The target was a bacterial NIPSNAP family containing protein: MRVVEILLYTLKTGTGGEFHKLMQEISVPLQRSVGMDVVAFGNSLHDPDAYYLIRSYDNVDHLSSSQDAFYKSDAWRNGPRAEIIERIGTRLKSVVSLTSDAIEELRRAGM

The starting design was an 88-residue minibinder: SKKEKYEKKAKETKKIIKENIKEFKEAKKGFKKKDPEKAKNIQLEIEVLEEALKQVSPKSMSTPLGAVILVKIIIASYWIQQLKKALN

In silico complex, binder last:
Amino acid sequence: MRVVEILLYTLKTGTGGEFHKLMQEISVPLQRSVGMDVVAFGNSLHDPDAYYLIRSYDNVDHLSSSQDAFYKSDAWRNGPRAEIIERIGTRLKSVVSLTSDAIEELRRAGM
Amino acid sequence: SKKEKYEKKAKETKKIIKENIKEFKEAKKGFKKKDPEKAKNIQLEIEVLEEALKQVSPKSMSTPLGAVILVKIIIASYWIQQLKKALN
Repeated sequence: MRVVEILLYTLKTGTGGEFHKLMQEISVPLQRSVGMDVVAFGNSLHDPDAYYLIRSYDNVDHLSSSQDAFYKSDAWRNGPRAEIIERIGTRLKSVVSLTSDAIEELRRAGM
Repeated sequence: SKKEKYEKKAKETKKIIKENIKEFKEAKKGFKKKDPEKAKNIQLEIEVLEEALKQVSPKSMSTPLGAVILVKIIIASYWIQQLKKALN
């Protein structure tokens, strides 16, 4: 069993396209460069300003330590942080347990 | 038993999907005049859930597909909540 973090953002109206570009080109590559497993991300079907980000971790402690290290890093704080944060209105975080096979199916199928 | 577990899980999952579809249909109706493009896009979410409903079975709930379906309904429930807030 692994841990899967589901993040759901309501973005500032009209910013979904630019937010996705920042995620695709800067933030997700940065997260992956430090070993974070970004499973799926993108704009929702009903609204480009309704955004999802799904990440996986070995366990809850790995989730905590990985997030602490990444969000305190100079690469994040001096890089995309300001542009990302300014577009986020509300945020939901849900953490669930999934098998590796389920995570790979989610990665393959997408949202 | 293992059979009873997945029969119960499939029944429960179908119930949640049906409720999500109902709530998206209510939101679609609410946006039809105010934001017709959003109403049209909500229909896409309904169609995805209707297909997922067809895929739910005791068998599928015991596989990785079942886990993916459960993640999707968690996400749908949250967006329904947000759509309801936007209508008020």

The site spanned strands, loops and a helix of the target. From binder helix 4, Ile75, Tyr78 and Trp79 gathered around target Leu8 on the strands, while Pro64 and Val68 met the target helix around Glu105. Binder helix 2 lay along the target loop carrying Leu45, His46 and Asp47. All structures and binding effects described here, however plausible, were computed rather than measured. Each mutant was built on the baseline, the best design up to that point.

## Mutant 1

With Glu45→Ile and Trp79→Leu in the sequence, predicted affinity was far lower. Binder Glu45 had hydrogen-bonded to target His46, and Trp79 had rested against target Leu8, Tyr9, His46 and Ala50 while hydrogen-bonding to Ser44. The mutant could not be placed reliably on the target. Neither new side chain could form hydrogen bonds, and leucine offered less surface than tryptophan, so either substitution may have contributed.

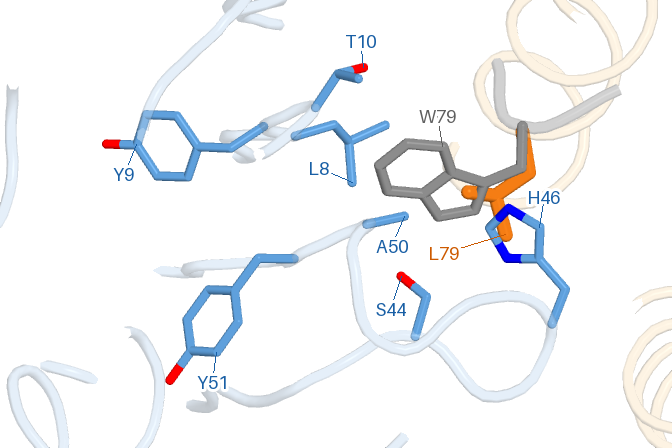
Trp79→Leu near target Leu8, Tyr9 and His46, with the old side chain gray, the new one orange and target residues blue. The close-ups each come from a single predicted structure, whose polar contacts are dashed; the text counts only contacts that most of the models share.

## Mutant 2

The predicted affinity of the Asn41→Ile, Pro64→Asn mutant sank far below the baseline. Binder Asn41 had touched target His46, and Pro64 had met target Asp101, Ala102 and Glu105. No dependable binding arrangement emerged, leaving it unclear which patch mattered more.

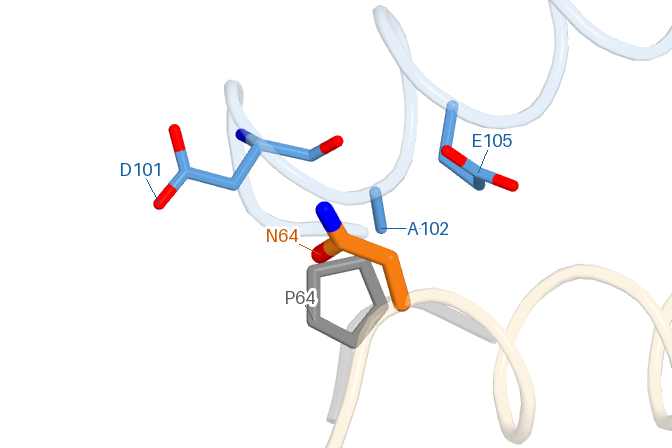
Pro64→Asn, overlaid on the earlier pose, beside target Asp101, Ala102 and Glu105.

## Mutant 3

Pro64→Leu with Leu83→Tyr was strongly unfavorable for modelled binding. The pair removed a rigid proline facing the target helix and enlarged a side chain resting on target His46. Crowding was a possible cause, but the complex was too uncertain to show it.

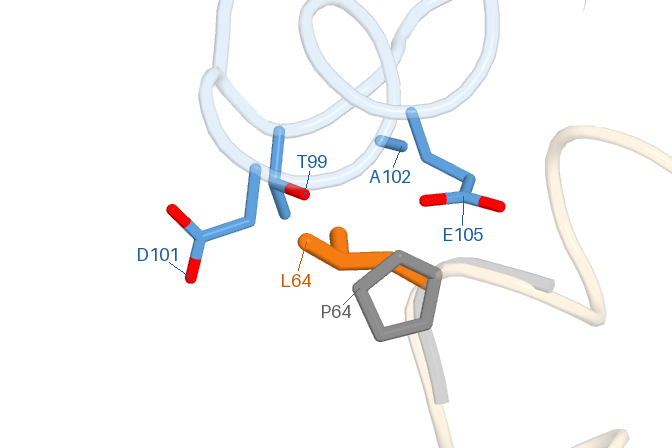
Pro64→Leu, overlaid on the earlier pose, beside target Asp101, Ala102 and Glu105.

## Mutant 4

Judged against the baseline, the Lys72→Arg, Ile75→Met mutant had a far firmer predicted hold. Binder Arg72 kept the contact with target Met111. Met75 retained target Leu8 and Met111 but exchanged Ile6 for Tyr52, suggesting that a flexible, unbranched side chain fitted this hydrophobic patch better.

Elsewhere, binder Val71 gained packing against target Leu106 and Met111, and binder Tyr78 gained a hydrogen bond to target Thr90. Binder Glu45 lost its contact with target Leu45 and its hydrogen bonds to His46. Neither substitution could be credited alone, and both entered the baseline.

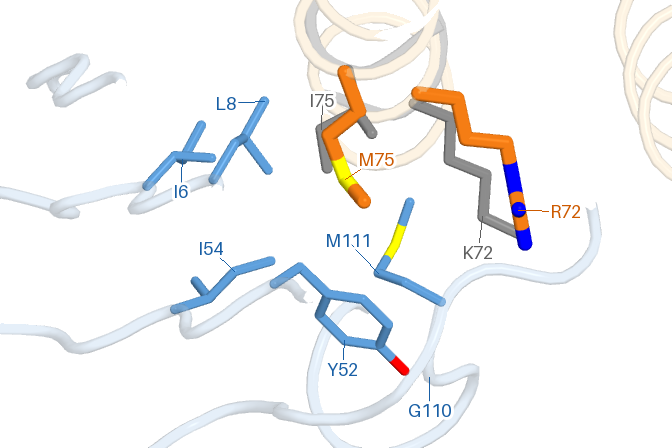
Ile75→Met and Lys72→Arg with target Ile6, Leu8, Tyr52 and Met111.

## Mutant 5

Given Trp79→Leu and Gln82→Ser, the mutant was expected to fall far short of the baseline in binding. Binder Trp79 had bridged the target's strands and His46 loop, while Gln82 had reached target Thr10. Shrinking both probably removed packing, although no trustworthy complex was available to inspect.

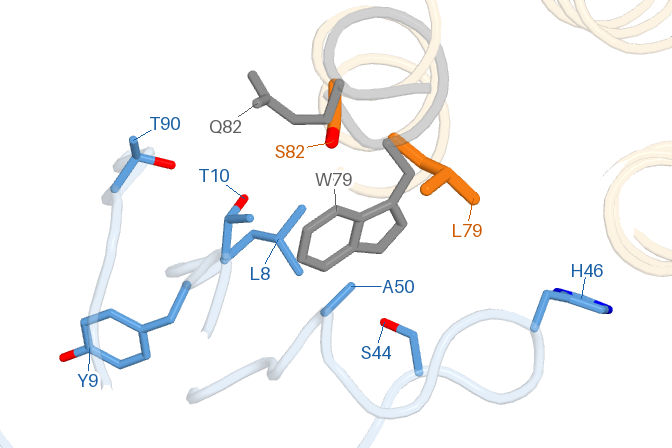
Trp79→Leu and Gln82→Ser with target Leu8, Thr10 and His46.

## Mutant 6

When the binder acquired Val71→Ala and Ile74→Val, the modelled complex became much less stable. Binder Val71 had nestled against target Ile6, Leu106 and Met111, which alanine scarcely reached. Position 74 only grazed the strands before and after. Trimming these side chains probably loosened the hydrophobic packing, despite a new packing contact between binder Trp79 and target Ser44.

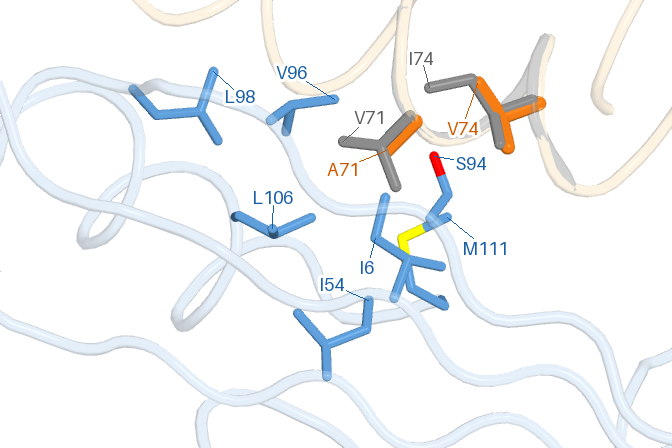
Val71→Ala and Ile74→Val with target Ile6, Leu106 and Met111.

## Mutant 7

Once Glu51→Lys and Gln55→Glu were in the sequence, computed affinity was higher. Neither helix 2 position made a lasting contact with the target before or after, although binder Trp79 gained packing against target Ser44. Direct contacts thus offered little explanation. Opposite charges four residues apart might have steadied the binder's own helix. Both substitutions were carried forward.

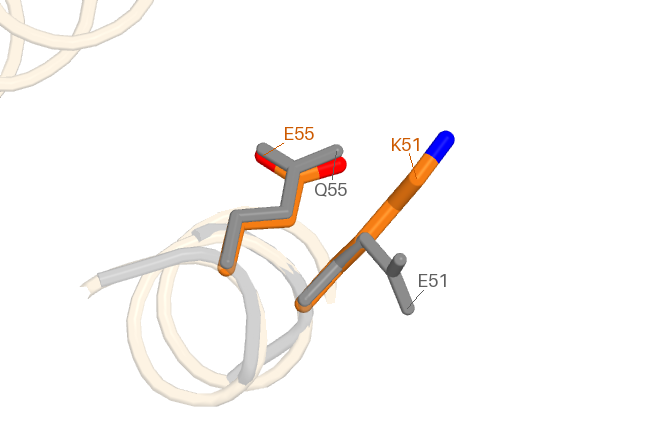
Glu51→Lys and Gln55→Glu, with no target residue near enough to be drawn.

## Mutant 8

When Trp79→Leu and Gln82→Ser were repeated on the new baseline, predicted affinity dropped far below it. Again the binder found no convincing placement. The altered helix 2 apparently could not make up for losing the broad tryptophan ring and the glutamine beside target Thr10.

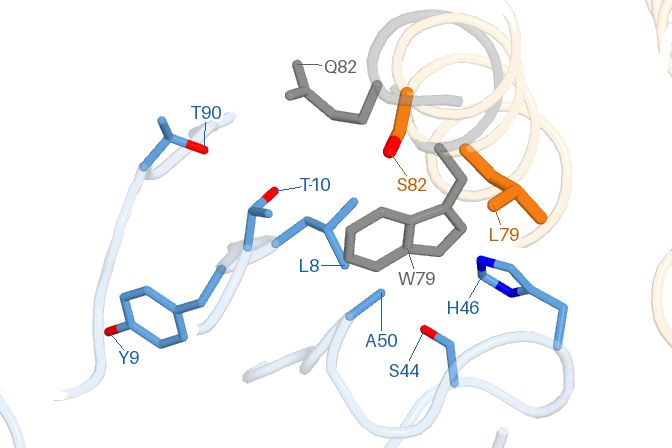
Trp79→Leu and Gln82→Ser with target Tyr9, Thr10 and Ser44.

## Mutant 9

Arg72→Val with Trp79→Asn was predicted to be highly unfavorable for binding. Binder Arg72 had leaned on target Met111, and Trp79 had covered target residues including Leu8, Ala50 and Tyr51. The new contacts could not be established, but small, polar asparagine seemed a poor match for that largely nonpolar surface.

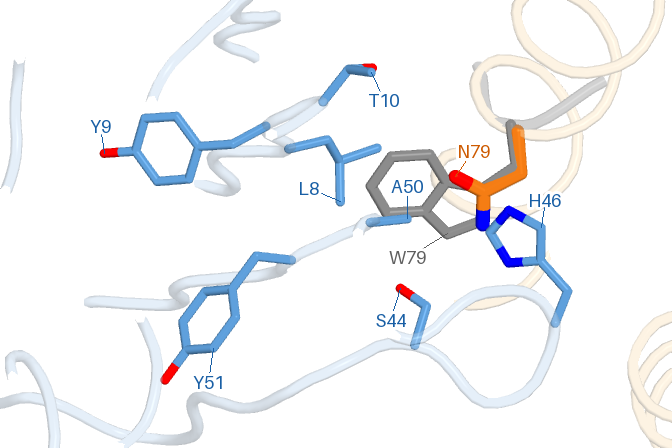
Trp79→Asn with target Leu8, His46, Ala50 and Tyr51.

## Mutant 10

Compared with the baseline, the Asn41→Val, Val48→Met mutant had a far looser modelled hold. Binder Asn41 had contacted target His46, while Val48 had only brushed target Leu45. A branched valine or longer methionine may have fitted poorly beside this loop, but without a reliable complex the cause stayed open.

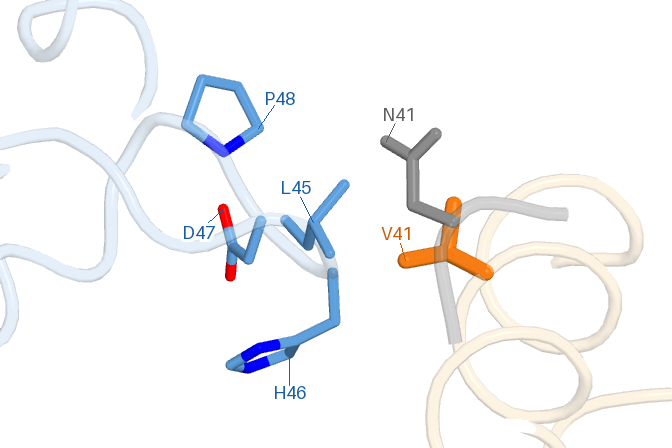
Asn41→Val with target Leu45, His46 and Asp47.

## Mutant 11

Given Pro64→Asn and Tyr78→Gln, binding was expected to fall well short of the baseline. Binder Asn64 kept proline's neighbors and added a hydrogen bond to the backbone of target Ala102. Gln78 still touched target Leu8 and Leu92, and hydrogen-bonded to Ser94 instead of Thr90. The new hydrogen bonds apparently did not repay the loss of proline's rigidity, tyrosine's ring, or both.

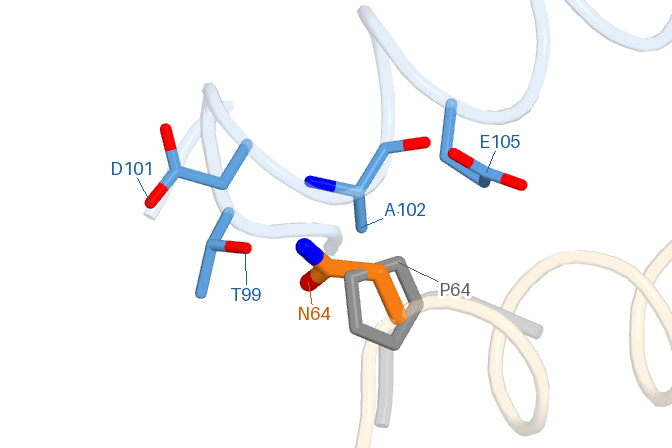
Pro64→Asn with target Asp101, Ala102 and Glu105.

## Mutant 12

With Arg72→Met and Tyr78→His in the binder, the computed complex was far less stable. Met72 still met target Met111. His78 stayed against target Leu8 and Leu92 but lacked the bond to Thr90, and its smaller, more polar ring may have suited the leucines less well. Packing also disappeared between binder Val71 and target Met111, and between binder Trp79 and target Ser44.

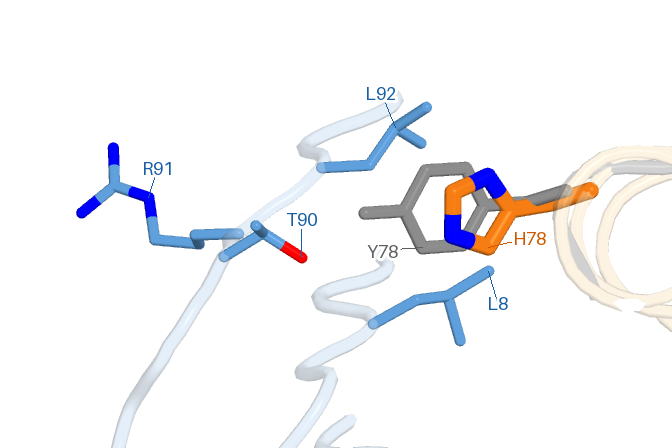
Tyr78→His with target Leu8, Thr90 and Leu92.

## Mutant 13

Once Leu44→Tyr and Glu45→Arg were in place, predicted affinity was about unchanged. Binder Tyr44 largely withdrew from target Leu45. Binder Arg45 left target His46, packed against target Leu45, and hydrogen-bonded to target Ser44 and the Met111 backbone. Binder Arg72 traded target Met111 for a backbone hydrogen bond to Gly110, and binder Val68 reached target Ala109. Gains and losses seemed to cancel, and the baseline was kept.

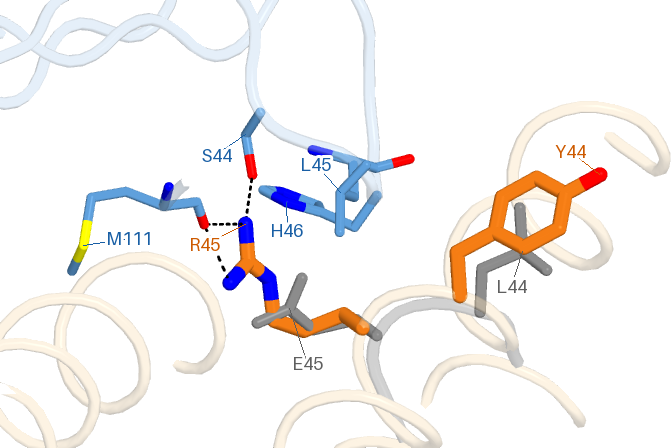
Glu45→Arg and Leu44→Tyr with target Ser44, Leu45, His46 and Met111.

## Mutant 14

The computed affinity of the Ile42→Leu, Met75→Val mutant sank below the baseline. Binder Val75 kept target Leu8 and Met111 but no longer reached Tyr52. Binder Val71 lost target Ile6, and binder Tyr78 lost its bond to target Thr90. These losses apparently outweighed closer packing of Leu42 against target His46 and a new hydrogen bond from binder Arg72 to the target Gly110 backbone.

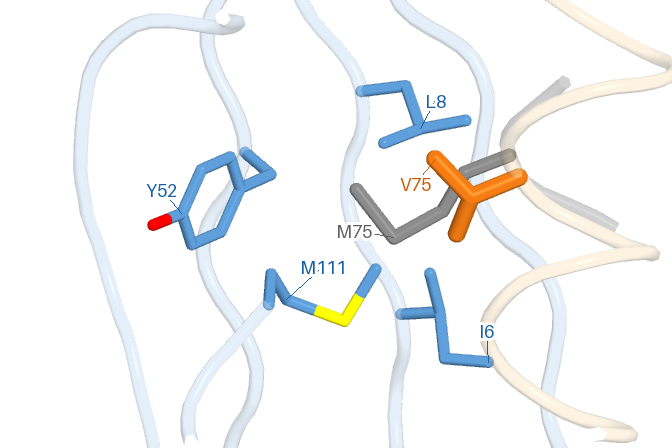
Met75→Val with target Ile6, Leu8, Tyr52 and Met111.

## Mutant 15

Leu65→Arg with Tyr78→Phe was roughly neutral for predicted binding, and the pair was not kept. Binder position 65 remained at the fringe, near target Glu105. Phe78 could not hydrogen-bond to target Thr90 but packed against it, along with Leu8 and Leu92. Set beside the glutamine and histidine mutants, this suggested that the hydrophobic ring mattered more than the hydroxyl.

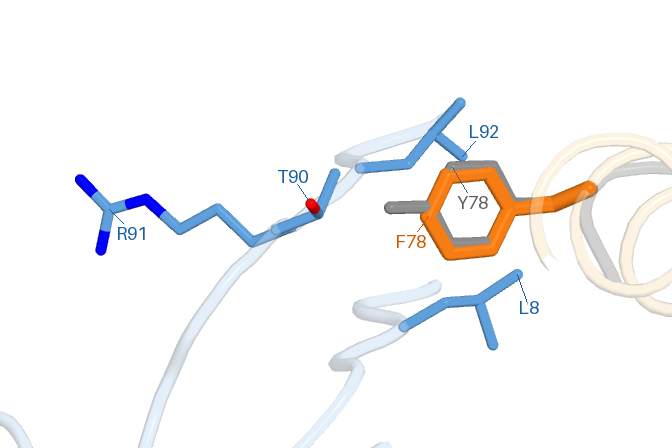
Tyr78→Phe with target Leu8, Thr90 and Leu92.

## Mutant 16

After the binder acquired Pro64→Leu and Trp79→Tyr, the complex was predicted to be much less stable. No clear binding geometry remained. Tyrosine may have been too small to span the target's strands and loop as tryptophan had, but the simultaneous loss of proline prevented a separate verdict.

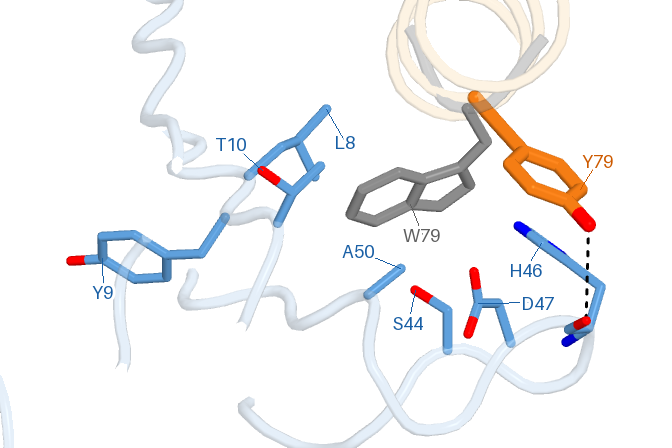
Trp79→Tyr with target Leu8, Tyr9, Ser44 and His46.

## What the predictions favored

The best design was mutant 7, which carried Glu51→Lys, Gln55→Glu, Lys72→Arg and Ile75→Met and was predicted to bind far better than the start: SKKEKYEKKAKETKKIIKENIKEFKEAKKGFKKKDPEKAKNIQLEIEVLEKALKEVSPKSMSTPLGAVILVRIIMASYWIQQLKKALN

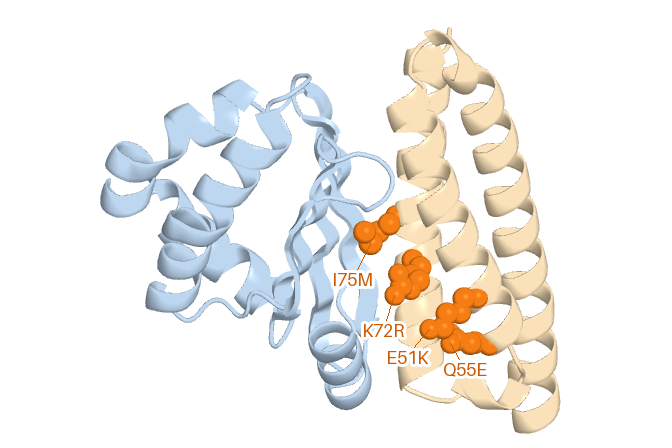
The final complex, with the target pale blue, the binder pale orange and side chains that differ from the start as orange spheres.

The predictions favored a well-filled hydrophobic face on binder helix 4. It placed tryptophan at 79 between the target's strands and loop, tyrosine or phenylalanine at 78 against target Leu8 and Leu92, methionine at 75 reaching target Tyr52, and valine at 71 against target Ile6, Leu106 and Met111. Binder Pro64 met the target helix, and the long Arg72 side chain lay against target Met111.

Binder helix 2 supplied Asn41 beside target His46 and a salt bridge from Lys38 to target Asp47. It tolerated a paired change at 44 and 45, and the predictions preferred lysine and glutamate together at 51 and 55, away from the interface.

The changes to avoid, with the caution that each was tested as part of a pair, were replacing binder Trp79, Pro64 or Asn41, shortening 71 or 75, and putting a smaller polar residue at 78. Preserving close nonpolar packing appeared more valuable than adding hydrogen bonds.